# Reading side-chain swaps in a minibinder against a Psychromonas PTS protein

The binder covers a patch of strands and loops, along with a lysine on a nearby helix. Methionine, proline, phenylalanine, isoleucine and valine make much of this surface hydrophobic, while a threonine and two arginines offer polar partners. The target is the PTS system N-acetylmuramic acid-specific EIIBC component from Psychromonas, possibly just one domain of it.

Target sequence: MEETIQEVINAVGGKDNIDSCTNCMTRLRLSLKDKNNADHLQIKRISGVFGVIETDQQLQIVLGPGKAQKAAEVLKNLVA

Starting binder, 85 residues: GKRKFLKEAISRMNKKQREDFKEFWSDIQLIKNDGSFSSSDFKDYVREQGREFFILILAPNFPLSPKEEKRKAEIFAEAILELAQ

Here is the predicted structure of the unmutated complex.
């Protein structure tokens, strides 16, 4: 999981571009300072990523049930 | 049948579990429509993640042994796949 989340951090422009991180049941949800720094194709290529959705407030990464909560925990530890 | 068990599982969901299920279902639709997955990969995704959803979210709603939980998770996942196709 840590390798996967480090790849996500890199693909969204580094830890300094991440304002906050939360999750739903299936998706990692990121608030980014600059959405243009996120490379959607790079994110989709990451092992364990099934989709990428951009909303007005969040970049959402589909990881599946049971994985999104762990991913958010790992990301918070890596960017702390 | 599988559809009957799926209906029973849905009927036992509380509000939060229904929201979780809607998100799971939305993800299935997203992945189906994305076009970058083969039919086989899509089916594998739905089966694997359907079993996981049942075990993590729905199994506590039933008085199940670990063996029964695994079997019911498989039934749930197959019902979801049938509905998603």
């Amino acid at each position: 999981m840590e390798e996967t989340i480090q790849e996500v951090i890199n693909a969204v422009g580094g830890k300094d571009n991440i304002d906050s991180c939360t999750n739903c049941m299936t998706r990692l949800r990121l608030s980014l300072k600059d959405k243009n720094n996120a490379d959607h194709l790079q994110i989709k290529r990451i092992s364990g990523v099934f989709g990428v959705i951009e909303t007005d407030q969040q970049l959402q990464i589909v990881l599946g049930p049971g994985k999104a909560q762990k991913a958010a925990e790992v990301l918070k530890n890596l960017v702390a | 049948g599988k559809r009957k068990f799926l209906k029973e599982a849905i009927s036992r969901m509380n509000k939060k579990q229904r929201e979780d299920f809607k998100e799971f279902w939305s993800d299935i639709q997203l992945i189906k429509n994305d076009g970058s997955f083969s039919s086989s990969d899509f089916k594998d995704y739905v089966r694997e993640q359907g079993r996981e959803f049942f075990i993590l979210i729905l199994a506590p709603n039933f008085p199940l042994s670990p063996k029964e939980e695994k079997r019911k998770a498989e039934i749930f996942a197959e019902a979801i796949l049938e509905l998603a196709q």

The binder meets the target through helices 2 and 3 and the loop between them. All structures here are predicted, and every binding outcome is computed from them rather than measured. Target residues are always marked as such; the others belong to the binder.

## Design 1: S26E

Does S26E weaken predicted binding?

Prediction: No, binding is about unchanged. Serine and glutamate at this helix 2 position both only graze target R27, so the added charge gains no salt bridge. The starting design stays.

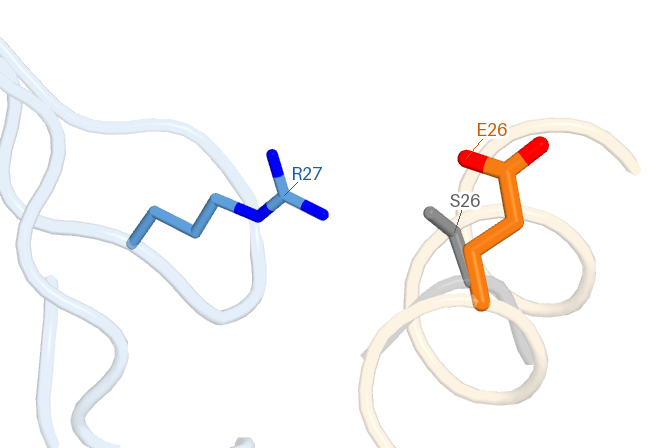
S26E beside target R27, with the old side chain gray, the new one orange and target residues blue. Here and below, any dashes link polar atoms that lie close in one sampled model; the text counts only contacts that most of the models share.

## Design 2: S39E

What affinity change is expected from S39E?

Prediction: None to speak of. Neither side chain at this helix 3 position keeps contact with the target, which probably explains the indifference. The swap is not kept.

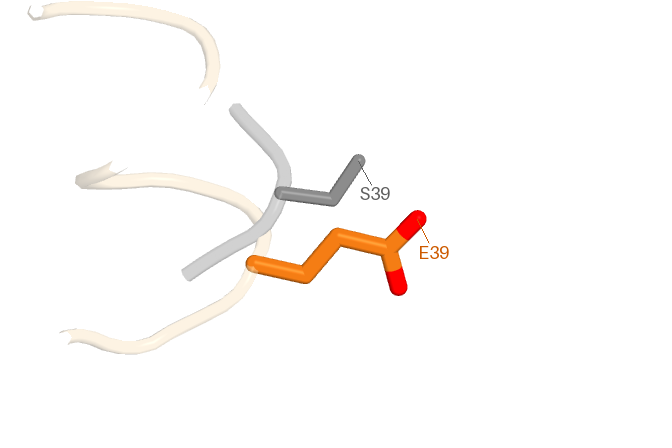
S39E, with no target residue near enough to draw.

## Design 3: I57V

Is the I57V variant modelled as stronger or weaker than the best design so far?

Prediction: Much stronger. Valine, on helix 3, rests against target M25 as isoleucine does, and neighboring L56 gains contact with target P65. Removing one carbon may let the helix settle better against these loops. I57V is carried forward.

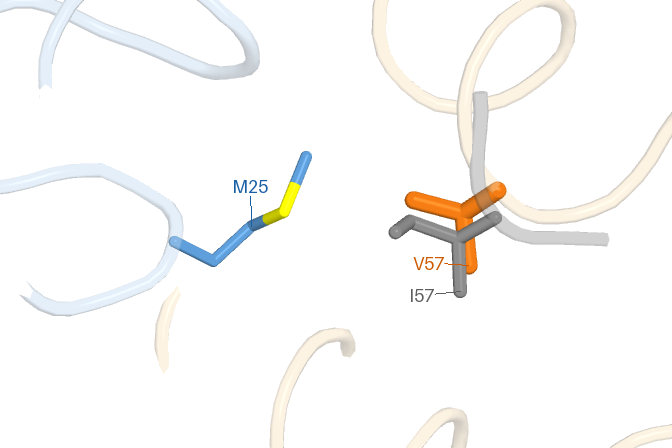
I57V beside target M25.

## Design 4: D34P

What would you anticipate for binding with D34P?

Prediction: A decline. D34, in the binder's loop, forms a salt bridge with target K44, whereas proline holds no lasting contact. Losing the charge pair is the likely cost, and D34 stays.

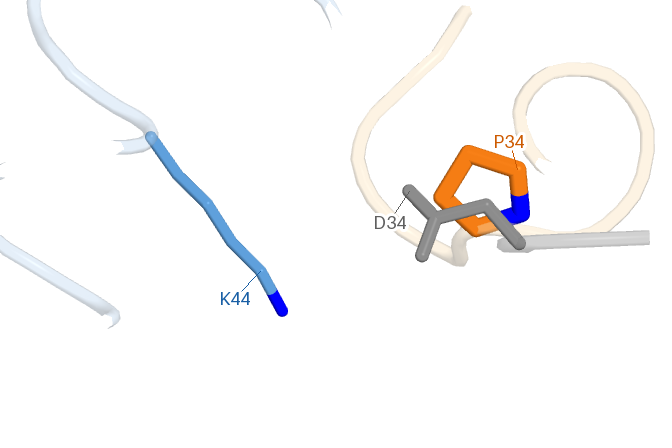
D34P beside target K44.

## Design 5: L56V

Does predicted binding go down after L56V?

Prediction: Yes, it goes down. L56, on helix 3, lies against target P65, while valine meets target G66 instead. Glycine offers less hydrophobic surface than a proline ring, which may make this a poor trade. L56 stays.

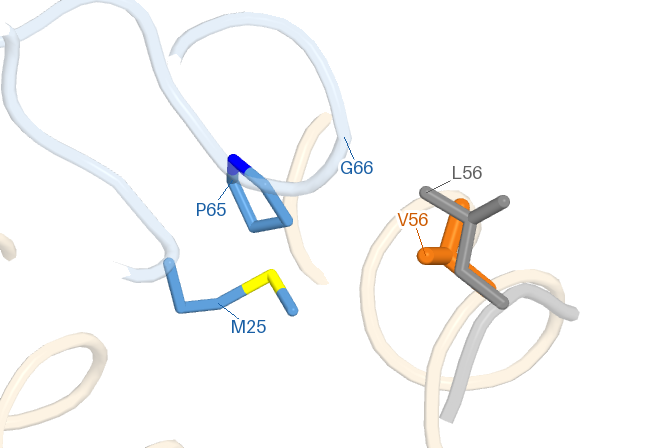
L56V with target M25, P65 and G66.

## Design 6: D27P

Is D27P expected to help, hurt or be neutral?

Prediction: It hurts badly. D27 hydrogen-bonds to target T26, pairs with the charge of target R27 and touches target V62. With proline, the binder cannot be placed reliably. Proline removes the carboxylate and may also distort helix 2. D27 stays.

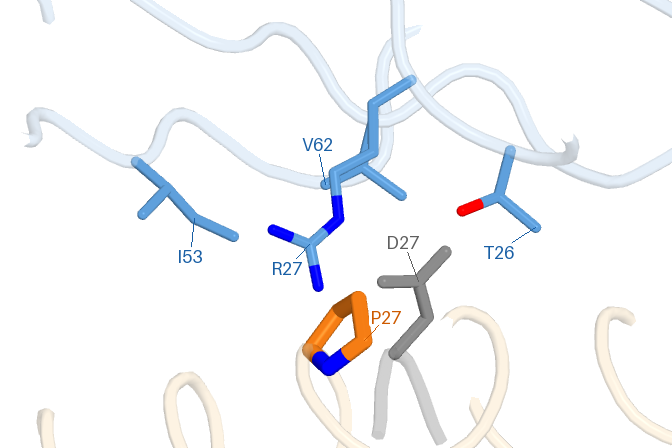
D27P with target T26, R27, I53 and V62.

## Design 7: E23M, E52I and L56W

Do E23M, E52I and L56W together weaken predicted binding?

Prediction: Yes, greatly. Beforehand, E23 touches target C24 and hydrogen-bonds to the backbone of target M25, while E52 grazes target P65 and L56 rests on it. Afterward, the binder's placement is uncertain. A lost hydrogen bond or a bulky tryptophan could contribute, but the effects cannot be separated. None is kept.

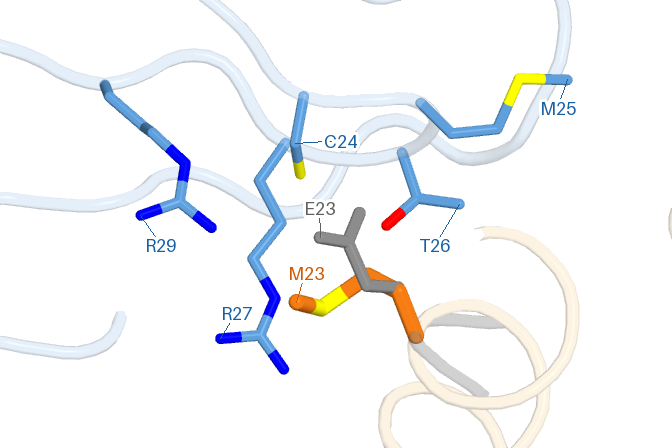
E23M with target C24, M25, T26, R27 and R29.

## Design 8: D27T

How is affinity expected to change with D27T?

Prediction: It falls sharply. Aspartate's contacts with target T26, R27 and V62 give way to a complex with no dependable arrangement. Threonine can hydrogen-bond but has no charge, suggesting that polarity alone is insufficient here. D27 stays.

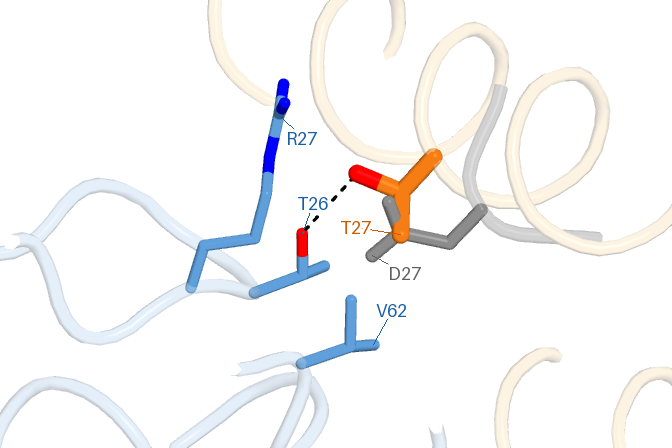
D27T with target T26, R27 and V62.

## Design 9: E23Y

Is the E23Y variant predicted to be stronger or weaker than the best design so far?

Prediction: Much weaker. Tyrosine, on helix 2, still touches target C24 but lacks glutamate's hydrogen bond to the backbone of target M25. I31 also loses contact with target F50, so the ring may displace the helix. E23 stays.

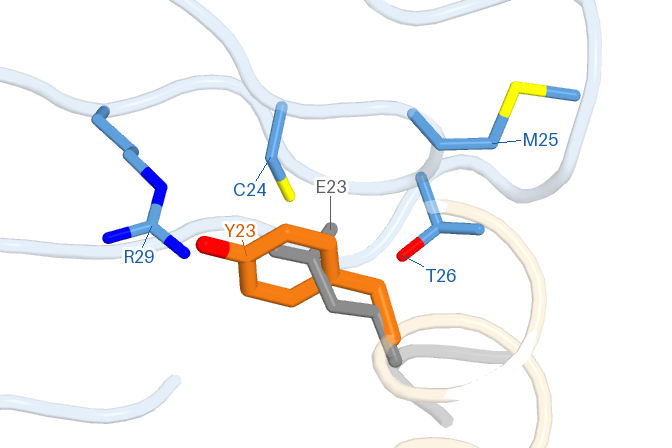
E23Y with target C24, M25, T26 and R29.

## Design 10: V57L

What binding outcome would you expect from V57L?

Prediction: A decline. Leucine still meets target M25, but L56 leaves target P65. E23 loses its hydrogen bond to the backbone of target M25 and gains contact with target R27. Since leucine and isoleucine both trail valine, this site seems to prefer the smaller side chain. V57 stays.

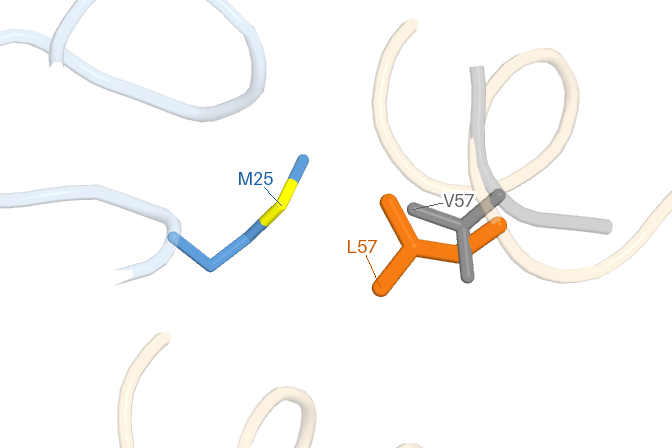
V57L beside target M25.

## Design 11: S26E, Y45V and Q49V

Does modelled binding drop after S26E, Y45V and Q49V?

Prediction: Yes, steeply. Position 26 still grazes target R27. On helix 3, position 45 still meets target F50, and position 49 meets target F50 and P65. Elsewhere, F24 loses target P65, while E52 gains a salt bridge with target K67. S26E alone is neutral, so suspicion falls on the valines, which are smaller and less suited to helices, though neither is tested alone. None is kept.

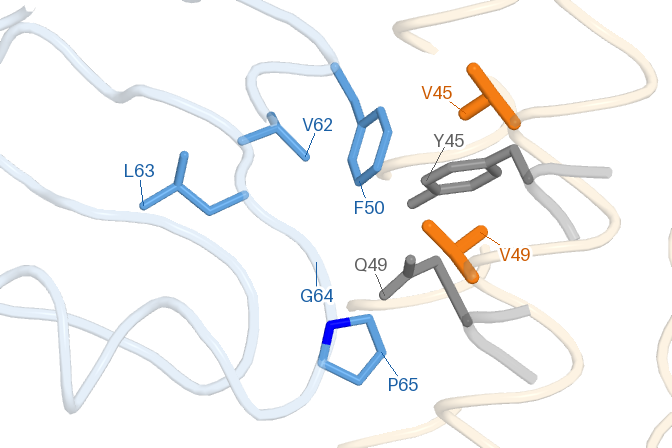
Q49V and Y45V with target F50, V62, L63, G64 and P65.

## Design 12: E23Y, F24Y and S26G

Do E23Y, F24Y and S26G help predicted binding, hurt it or leave it level?

Prediction: They hurt severely. In the best design so far, E23 engages target C24 and M25, F24 lies against target T26 and P65, and S26 skims target R27. The variant has no trustworthy docking position. E23Y is very costly alone, so the roles of the other swaps remain unclear. All are dropped.

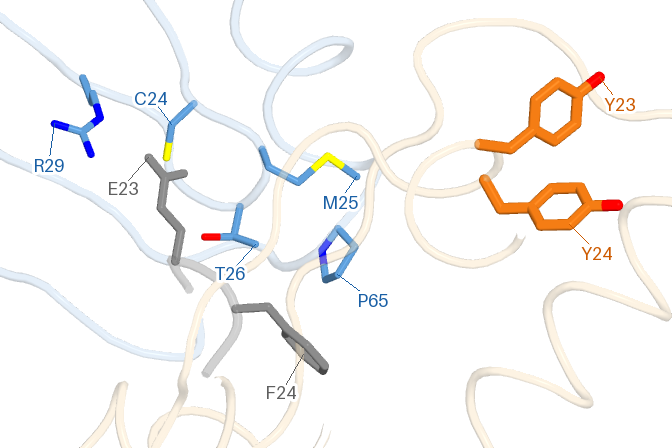
E23Y and F24Y, laid onto the earlier design's pose, with target C24, M25, T26, R29 and P65.

## Design 13: D27F, D34R and E52L

Are D27F, D34R and E52L expected to make a weaker binder?

Prediction: Yes, a far weaker one. The swaps remove the acidic partners of target R27 and K44 and alter a glancing contact with target P65, and no reliable complex emerges. R34 might also repel target K44, but no single swap can be blamed. None is kept.

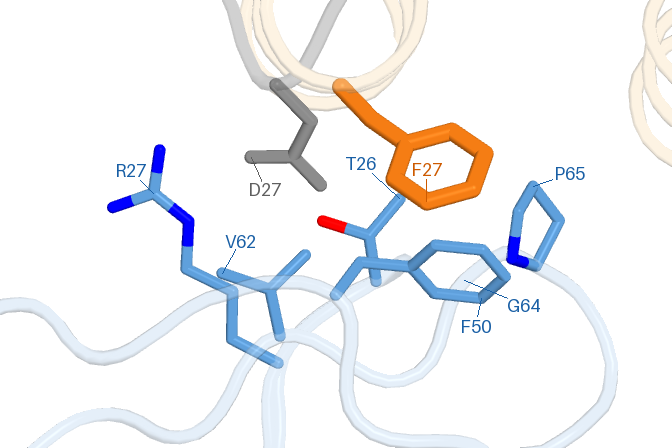
D27F with target T26, R27, F50, V62, G64 and P65.

## Design 14: S26D, D27Y and F53M

What is the expected affinity change with S26D, D27Y and F53M?

Prediction: A large decrease. Originally S26 skims target R27, D27 bonds with target T26 and R27, and F53 rests on target P65. The variant's contacts are too uncertain to read. The result fits the other losses of D27, and an aspartate next door does not rescue this combination. All are dropped.

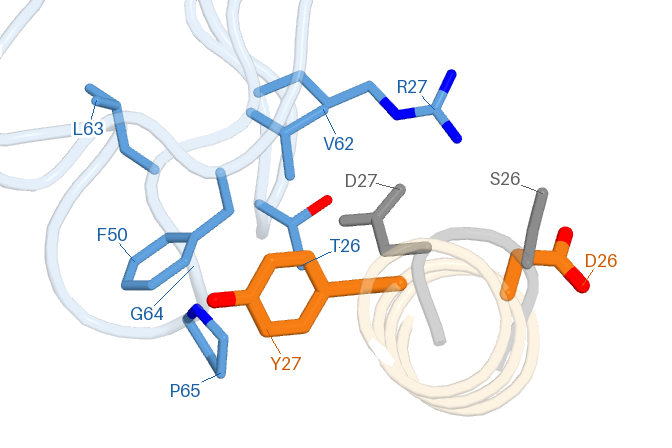
D27Y and S26D with target residues including T26, R27, F50 and V62.

## Design 15: S26E, I31V and E48N

With S26E, I31V and E48N, is predicted binding stronger or weaker than in the best design so far?

Prediction: Stronger. Position 26 still grazes target R27, the shorter V31 eases away from target F50, and position 48 has no lasting contact either way. E23 gains hydrogen bonds to the backbone and side chain of target T26, perhaps because helix 2 seats differently. S26E alone is neutral, and no one swap can take the credit. All three are carried forward.

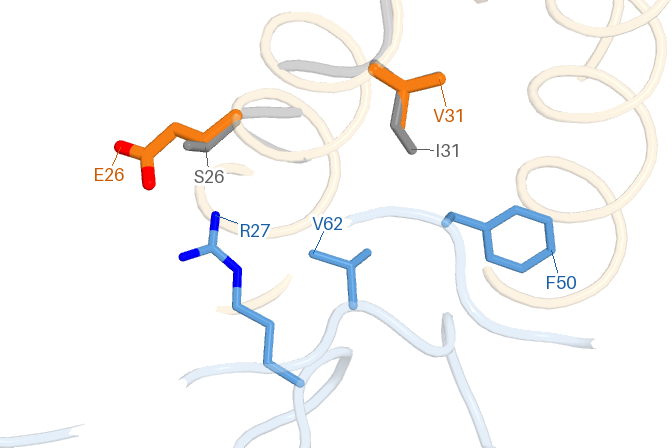
I31V and S26E with target R27, F50 and V62.

## Design 16: E52D

If you try E52D, what do you expect for binding?

Prediction: Essentially no change. Glutamate only brushes target P65, and aspartate brushes target P65 and K67. Shortening such a lightly engaged side chain appears to matter little. E52 stays.

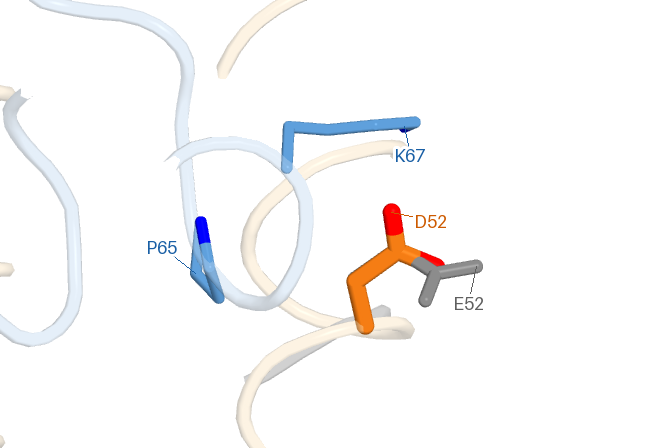
E52D with target P65 and K67.

## Design 17: D34N

Does computed binding fall after D34N?

Prediction: Yes, a long way. Asparagine is close to aspartate in shape but uncharged, and the salt bridge with target K44 disappears with nothing steady in its place. Together with D34P, this points to charge as the important feature. D34 stays.

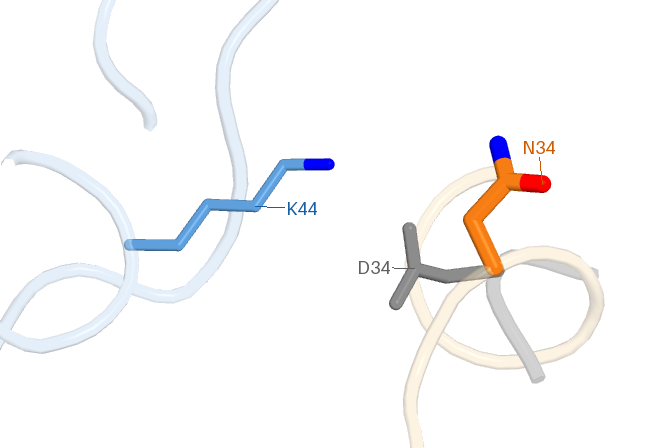
D34N beside target K44.

## Design 18: D20S, Q49N and F53V

How do D20S, Q49N and F53V rate for predicted binding: helpful, harmful or neutral?

Prediction: Very harmful. Position 20 still touches target M25, and positions 49 and 53 still touch target P65. That proline gains contact with E52 but loses F24. All three side chains shrink, so thinner packing is a plausible shared cause. None is kept.

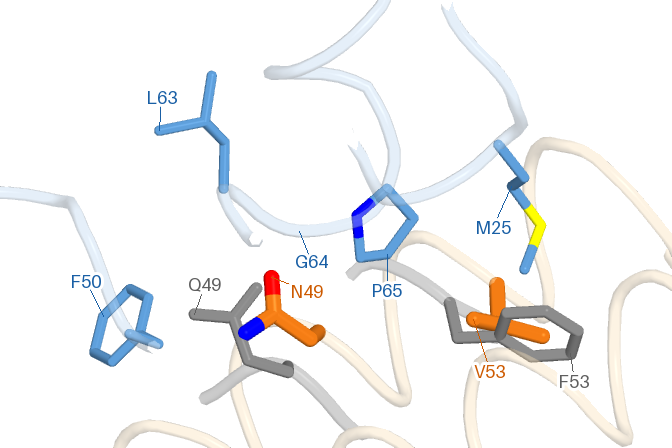
Q49N and F53V with target M25, F50, L63, G64 and P65.

## Design 19: G35S

Does G35S weaken modelled binding?

Prediction: No, it strengthens it. Neither glycine nor serine keeps contact with the target, but nearby F37 now lies against target K44. Serine allows less backbone freedom and may steady the binder's loop. G35S is carried forward.

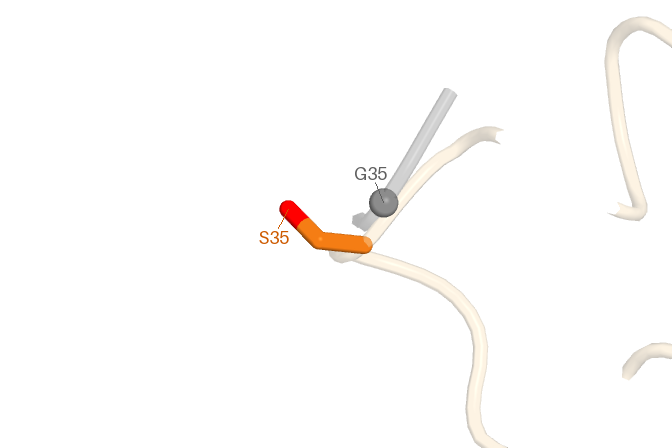
G35S, with no target residue near enough to draw.

## The best design overall

Design 19 ranks highest, combining S26E, I31V, G35S, E48N and I57V. Its predicted binding is far better than that of the start, and its interface is modelled with confidence.

Final binder: GKRKFLKEAISRMNKKQREDFKEFWEDIQLVKNDSSFSSSDFKDYVRNQGREFFILVLAPNFPLSPKEEKRKAEIFAEAILELAQ

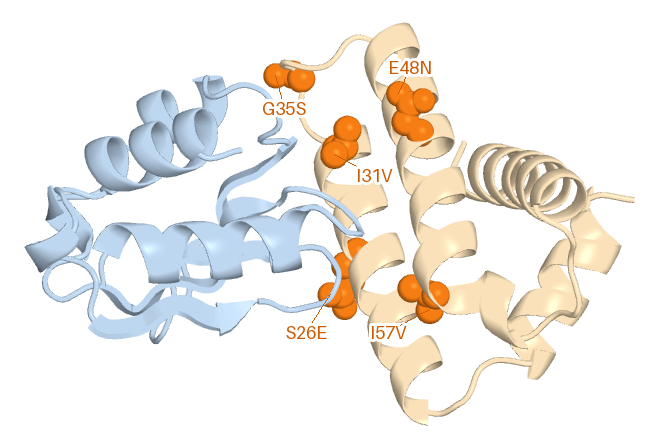
The final complex, with the target pale blue, the binder pale orange and side chains that differ from the start as orange spheres.

## What this target wants from a binder

The predictions favor three acidic anchors. In the final model, E23 hydrogen-bonds to target T26 and pairs with target R29, D27 engages target T26 and R27, and D34 pairs with target K44. Serine is favored over glycine at position 35, beside S36 and F37, which also meet that lysine.

Around these anchors, the predictions favor well-fitted packing: valine at 57 against target M25, and leucine at 56 against target P65. F24, Q49 and F53 also cover target P65, while F37 and Y45 cover target F50, though none of these five is tested alone. Positions 26, 39 and 52 tolerate the single acidic swaps tried.

The predictions argue against removing an anchor's charge, enlarging V57 or shortening L56 and, less certainly, against shrinking several of the side chains that cover target F50 and P65.